Our target was mannose-6-phosphate isomerase from Bacteroidota, or possibly one domain of it. The site was a patch of strands and neighbouring loops, where nonpolar side chains lay among histidines and glutamates. The binder was a nanobody of 119 residues. Every structure and outcome here came from computer prediction, and none from an experiment.

The target's sequence: MSIHNKVIHKHLHEVNEFLAGDHTRLREVLHPANDNVELPYSLAHARLEPGAASLPHRLQKSDELYYFLEGRGALHVEEAVYPVQAGDAVLVPAGALQHLENTGQDQLTFLCIVSPPWSEAEEKVEQHRR

The starting nanobody: QVQLVESGGGLVQAGGSLRLSCGASGTDIGFYGMGWYRQASGKQRELVASIFSAGNTFYADSVKGRFTISRDNAKNTVYLQMNSLKPEDTAVYYCKAYNVEEYDVNLYWGQGTQVTVSS

In silico complex, binder last:
């Protein structure tokens, strides 16, 4: 069975959204566990309200790629702070402490691509959101 | 020129309390996110607590329920109230301030204050 022998087509509005305790609203758009497919990555769509921030976390084995769709923010990686806005991409390497802050007056909307795919074990190590 | 000066460190018995202060000059911290970091001997510097300009706060798991970050914009000062101190809280504590502009970040560190918790 080929890992990519079928088209997987998703409409964002049909993917369940979860409100995390840090005010992040997440949708798991593509994930091997949810979509019964072997993928080398997972894709989430996320939103942060003005003044909200994600919980600090590390992914022990996975890189996390942020791609920003709308709004403005500050991405904290270890001691560094990166300004982010629509059209920006930031690759956070495995093991780095990270969290995202919405510094704008509008919703901050972004994609998270995690490779290898995000796993629950990393969530148990850093935080208990979802 | 922006300067951050930490104070309030010292030697304290386990179970005791300290309040750290970070006084800022050269800017209005009302427009800044603020944070406390600490570095124990032989370890990397780690996040302890953050307070955003909007007032939201975050804490490292190791200090939740024991430490409280707060800000007083009128005094241009950020505080870290540290209660129920443990020997593993021994470190140099640093104040950090940042301001995110459209394409830039202004980021400042204090010189640190030593906290030593004896058993």
């Amino acid at each position: 069975m080929s890992i990519h022998n079928k088209v997987i087509h998703k409409h964002l509005h049909e993917v369940n959204e979860f409100l995390a305790g840090d005010h992040t609203r997440l949708r798991e758009v593509l994930h091997p566990a949810n979509d019964n497919v072997e993928l080398p990555y997972s894709l989430a769509h996320a939103r942060l309200e003005p003044g909200a921030a994600s919980l600090p976390h590390r992914l022990q084995k996975s890189d996390e790629l942020y791609y920003f769709l709308e709004g403005r923010g500050a991405l904290h990686v270890e001691e560094a702070v990166y300004p982010v806005q629509a059209g920006d991409a930031v690759l956070v390497p495995a093991g780095a402490l990270q969290h995202l802050e919405n510094t704008g007056q509008d919703q901050l909307t972004f994609l998270c691509i995690v490779s290898p795919p995000w796993s629950e074990a990393e969530e148990k190590v850093e935080q208990h959101r979802r | 020129q922006v300067q951050l000066v930490e104070s309030g460190g010292g030697l304290v018995q386990a179970g005791g309390s300290l309040r750290l202060s970070c006084g800022a000059s050269g800017t209005d911290i009302g427009f800044y996110g603020m944070g406390w970091y600490r570095q124990a001997s032989g370890k990397q510097r780690e996040l302890v607590a953050s307070i955003f300009s909007a007032g939201n706060t975050f804490y490292a798991d190791s200090v939740k329920g024991r430490f409280t970050i707060s800000r007083d914009n009128a005094k241009n000062t950020v505080y870290l109230q540290m209660n129920s101190l443990k020997p593993e809280d021994t470190a140099v504590y640093y104040c950090k301030a940042y301001n995110v502009e459209e394409y830039d970040v202004n980021l400042y560190w204090g010189q640190g204050t030593q906290v030593t918790v004896s058993s």

Residues are numbered sequentially along each chain, without an antibody numbering scheme. At the outset, the nanobody's CDR2 lay near target residues G51 to P56 and E101, its CDR3 ran across H76, V81 and P83, and its framework met E79. A script chose the edits, making each on the best design so far, which we'll call the parent.

We began with V105M in CDR3, where the valine rested against the target's V81, Y82 and P83. The predicted binding was far worse than the parent's. No reliable pose emerged, so we could only guess that the longer side chain fitted poorly.

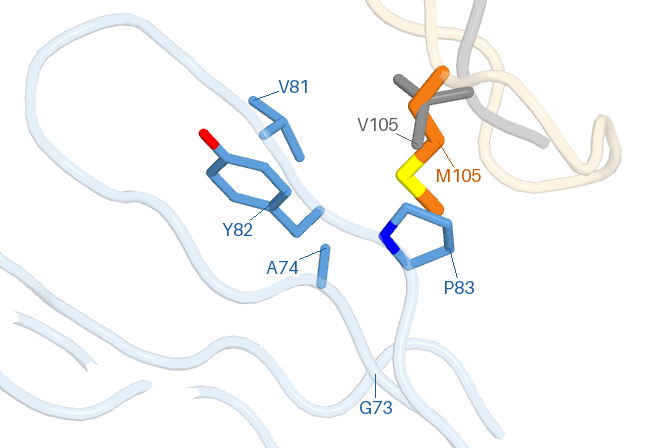
V105M beside target V81, Y82 and P83, with the old side chain gray, the new one orange and target residues blue. These views use one predicted model apiece and draw its polar contacts as dashes; the text goes by what most predictions agree on, which may be fewer bonds.

Next came F52Y in CDR2, whose phenylalanine lay against target A53 and E101. This edit was predicted to benefit binding. Tyrosine kept both contacts and added a hydrogen bond to target H99, suggesting that its hydroxyl had found a partner while the ring stayed in place. It became the parent.

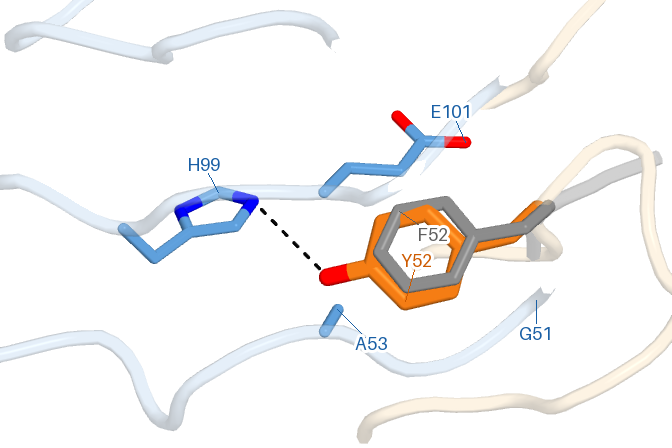
F52Y with target A53, H99 and E101.

V105S put a small, polar residue in place of the valine on target V81, Y82 and P83. It likely made a much looser binder, according to the prediction. Serine only grazed V81 and P83. The binder's V100 and Y103 picked up contacts with target T103 and P83, but apparently did not make up the loss in this parent.

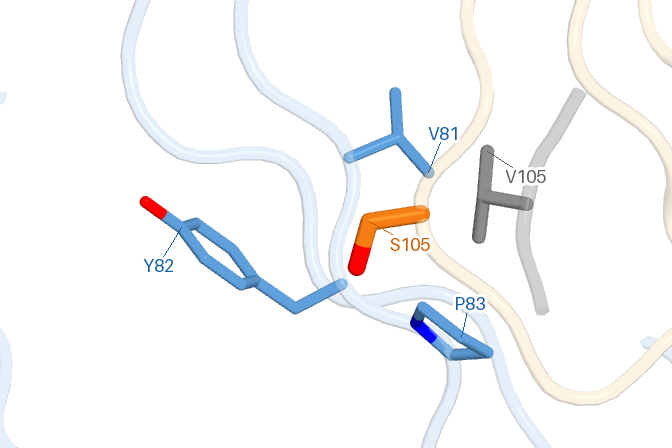
V105S with target V81, Y82 and P83.

S53I changed a CDR2 serine that had no consistent contact with the target. The modelled binding came out better than the parent's. The backbone at position 53 now formed a hydrogen bond to target E101, although the binder's V100 lost contact with A74. Since the bond came from the backbone, isoleucine may have helped by shaping the loop. The edit was carried forward alongside F52Y.

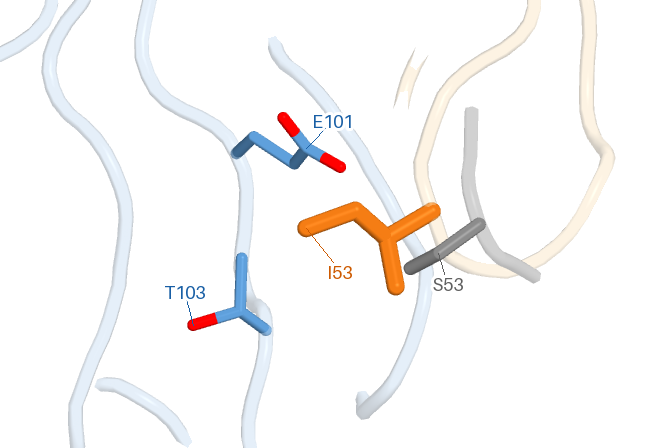
S53I with target E101 and T103.

N56S shortened a CDR2 asparagine that, in this parent, just brushed target G51, A52 and A53. It was expected to be neutral for binding. Serine brushed only G51, and the binder's D61 gained a contact with target Q127. Probably there had been little to lose, and the parent stayed.

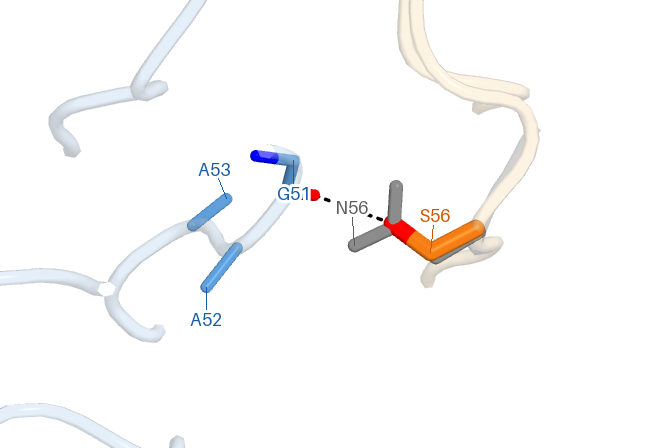
N56S with target G51, A52 and A53.

Y98A removed a CDR3 tyrosine that lay against target H76, V81 and E101 and hydrogen-bonded to E101. The prediction was a far looser binder, with no dependable pose. Alanine has neither ring nor hydroxyl, so this trial could not tell us which mattered more.

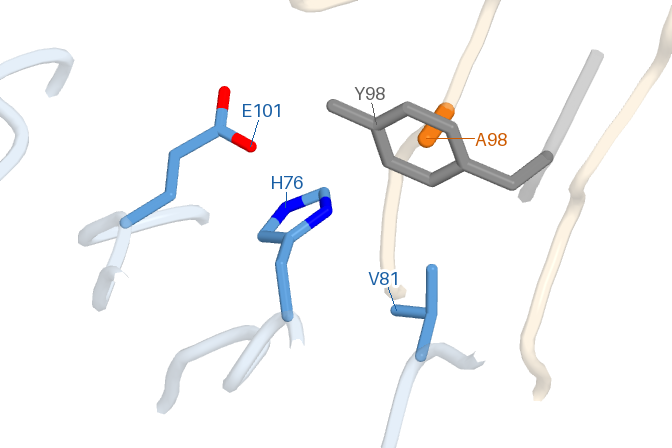
Y98A with target H76, V81 and E101.

Y103P replaced a CDR3 tyrosine that made only glancing contact with target Q85. Computed binding was about equal to the parent's. Proline skimmed P83, and the surrounding contacts shifted. The binder's K96 traded its hydrogen bond to the E79 backbone for one to H76, W109 bonded to that backbone, and E102 formed a salt bridge with target R72. Meanwhile Y98 slipped off V81, and V100 off P83. Gains and losses seemed to cancel, and the edit was not kept.

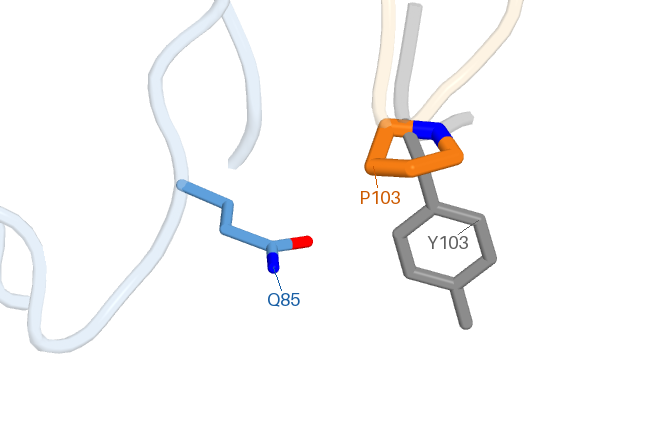
Y103P with target Q85.

F58M exchanged a CDR2 ring, which sat on target P56, for a flexible chain. Its predicted effect on binding was neutral. Methionine touched target A53, L55 and R129 instead, while the binder's L47 reached Q127 and Y59 made a backbone hydrogen bond with H128. These contacts may simply have compensated for leaving P56. Phenylalanine stayed.

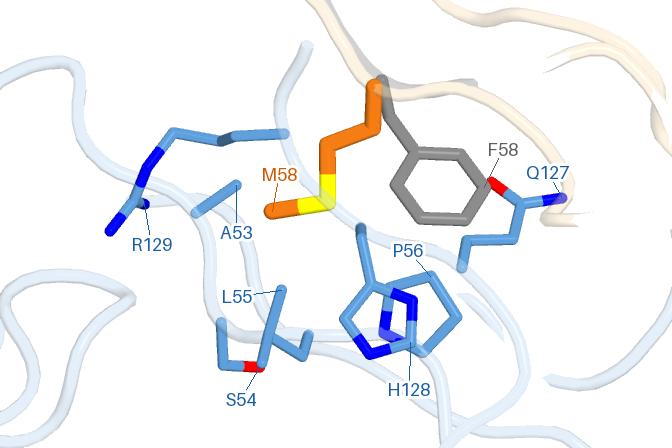
F58M with target A53, L55, P56 and Q127 to R129.

V105E brought a negative charge to the valine's place on target V81, Y82 and P83. The modelled result was a looser binder. Glutamate held no lasting contact, and the binder's L107 also lost V81, despite new contacts from F58 to Q127 and V100 to A74. A carboxylate is costly to take out of water, which may explain why it did not settle on this nonpolar patch.

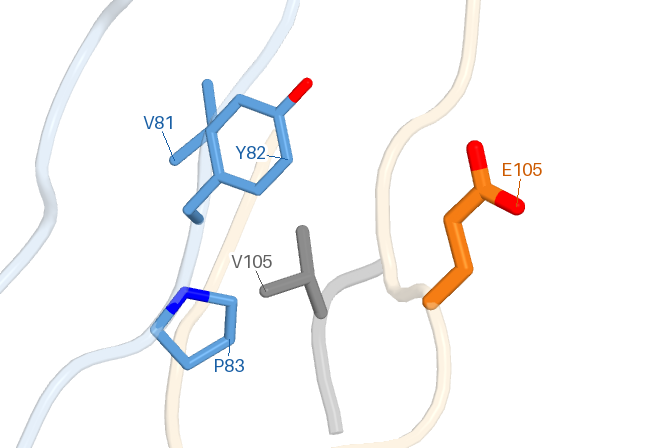
V105E with target V81, Y82 and P83.

V105L kept the side chain on that same patch hydrophobic, but made it one carbon larger. Predicted binding fell far below the parent's. Leucine reached V81 and P83 but missed Y82, and the binder's Y98 came off V81. Shape apparently mattered as well as hydrophobicity, though these modest changes did not fully explain so large a drop.

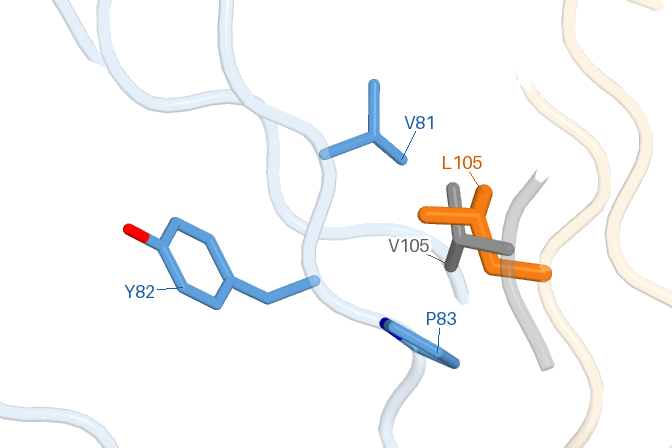
V105L with target V81, Y82 and P83.

Y98F removed just the hydroxyl from the tyrosine that touched target H76 and V81 and bonded to E101. It was predicted to be severely detrimental to binding, and no trustworthy pose was found. The ring alone was not enough, which pointed to the hydrogen bond with E101 as a likely anchor.

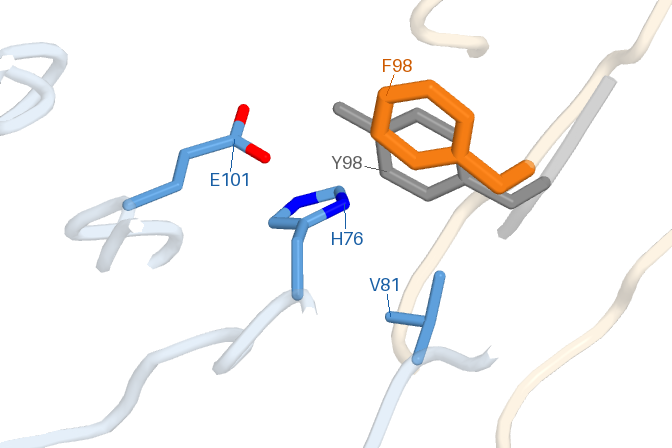
Y98F with target H76, V81 and E101.

L107Y enlarged a CDR3 leucine that leaned on target V81. The computed outcome was a much looser binder. Tyrosine made only faint contact with E79, A80 and V81, and a new salt bridge from the binder's E102 to target R72 did not rescue it. The broad, rigid ring probably could not sit where leucine had.

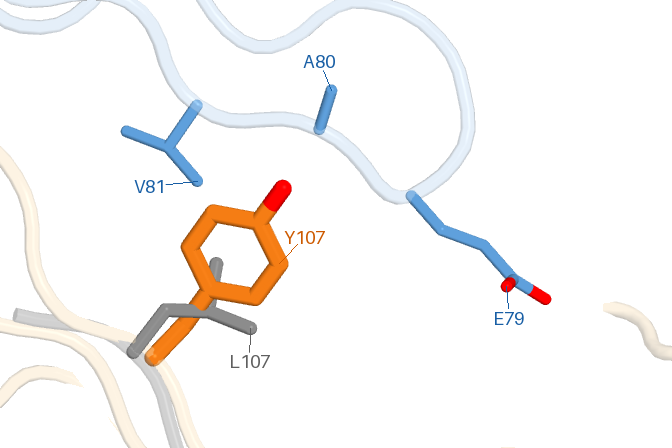
L107Y with target E79, A80 and V81.

V105M was then tried in the parent carrying F52Y and S53I, where valine still covered target V81, Y82 and P83. Binding was predicted to be worse, though less drastically than before. This time methionine touched all three residues, so the contacts did not explain the decline. One possibility was the cost of ordering a flexible side chain.

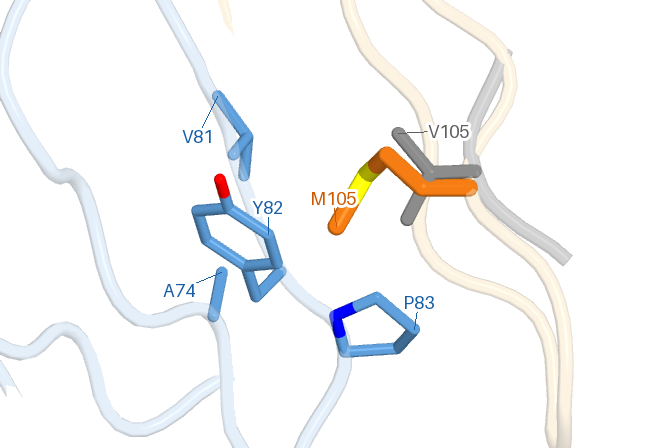
V105M with target A74, V81, Y82 and P83.

V105S also returned in this parent, again replacing the valine on those three target residues. Here it was predicted to be about neutral for binding. Serine hydrogen-bonded to the backbone of V81, and the binder's V100 gained contacts with A74 and T103. That bond may have offset the lost packing. The two serine trials differed only by S53I, so the edit's effect seemed to depend on its surroundings. Valine was retained.

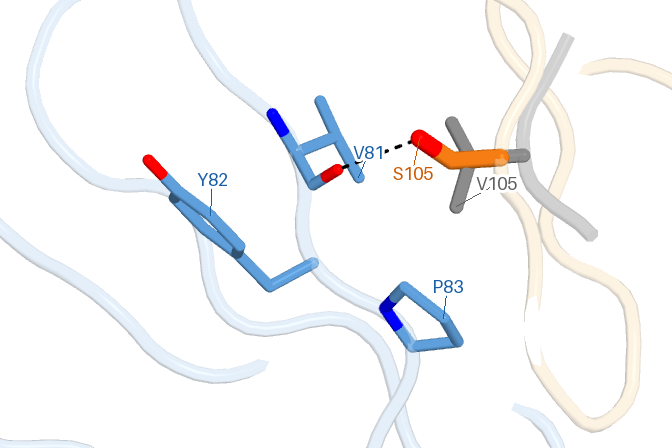
V105S with target V81, Y82 and P83.

F58W put a larger ring in place of the phenylalanine on target P56. It likely made a tighter binder, by the model's estimate. Tryptophan stayed on P56, and the binder's V100 regained A74, a contact also seen in trials that brought no improvement. Proline stacks well against aromatic faces, so the broader ring was a plausible reason for the gain. This design became the parent.

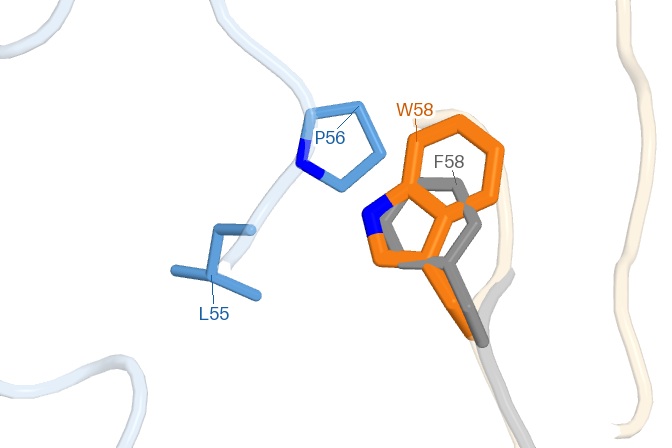
F58W with target L55 and P56.

N56S was tried in this new parent, where the asparagine hydrogen-bonded to the backbone of target G51. Predicted binding was essentially unchanged. Serine gave up the bond and only grazed G51, suggesting that the bond had been worth little, perhaps because water could replace it. Asparagine stayed.

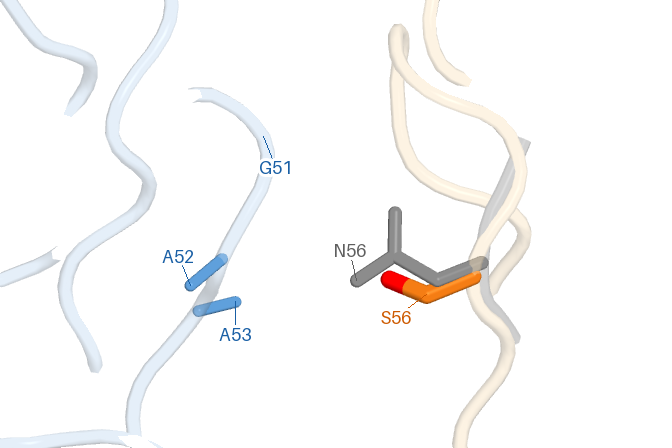
N56S with target G51, A52 and A53.

Y98S offered a hydroxyl on a short side chain, replacing the tyrosine that spanned target H76, V81 and E101. It was predicted to harm binding badly, and the model could not place the binder with confidence. Presumably serine could neither reach E101 nor cover the surface beneath the ring.

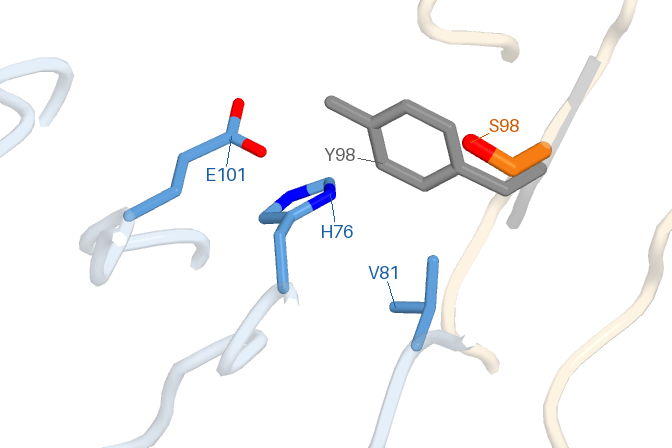
Y98S with target H76, V81 and E101.

Y98T replaced the same tyrosine, with the same contacts, by a branched residue bearing a hydroxyl and a methyl. The expected result was a far looser binder, again without a reliable pose. Together, the edits here suggested that this position needed both the ring and the hydroxyl at its tip.

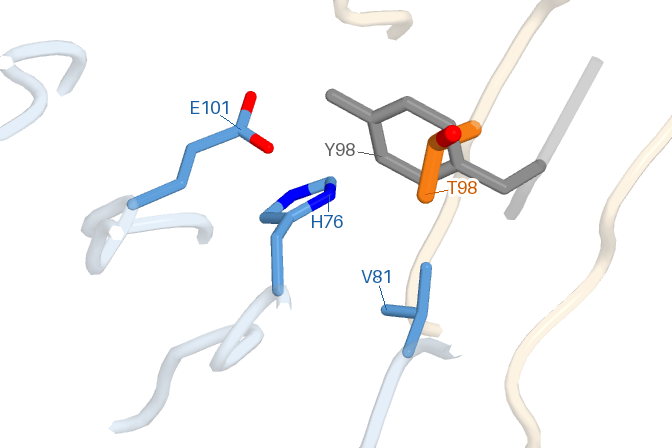
Y98T with target H76, V81 and E101.

The best design overall therefore carried F52Y, S53I and F58W, all in CDR2. Its predicted binding was far better than the starting nanobody's, and its interface was modelled with confidence.

Its sequence: QVQLVESGGGLVQAGGSLRLSCGASGTDIGFYGMGWYRQASGKQRELVASIYIAGNTWYADSVKGRFTISRDNAKNTVYLQMNSLKPEDTAVYYCKAYNVEEYDVNLYWGQGTQVTVSS

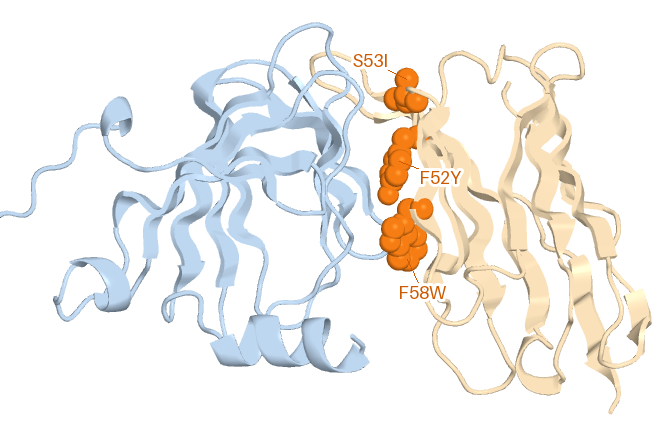
The final complex, with the target pale blue, the binder pale orange and the side chains changed by F52Y, S53I and F58W as orange spheres.

So what did this target want from a binder? In CDR3, the predictions favored tyrosine at 98, lying across target H76 and V81 and bonding to E101. They favored a compact valine at 105 on V81, Y82 and P83, with leucine at 107 beside it on V81. In CDR2, they favored tyrosine at 52 to reach H99, isoleucine at 53 with its backbone bonded to E101, and tryptophan at 58 over P56.

The binder's Y37, R45, K96 and W109 surrounded target E79, with R45 forming a salt bridge, and V100 covered A74 and P83, but none of these was tested by an edit. Positions 56 and 103 tolerated the substitutions tried. The predictions argued against replacing Y98, even with phenylalanine, against longer or negatively charged side chains at 105, and against tyrosine at 107. Serine at 105 was tolerated in only one of two parents, which made valine the safer choice.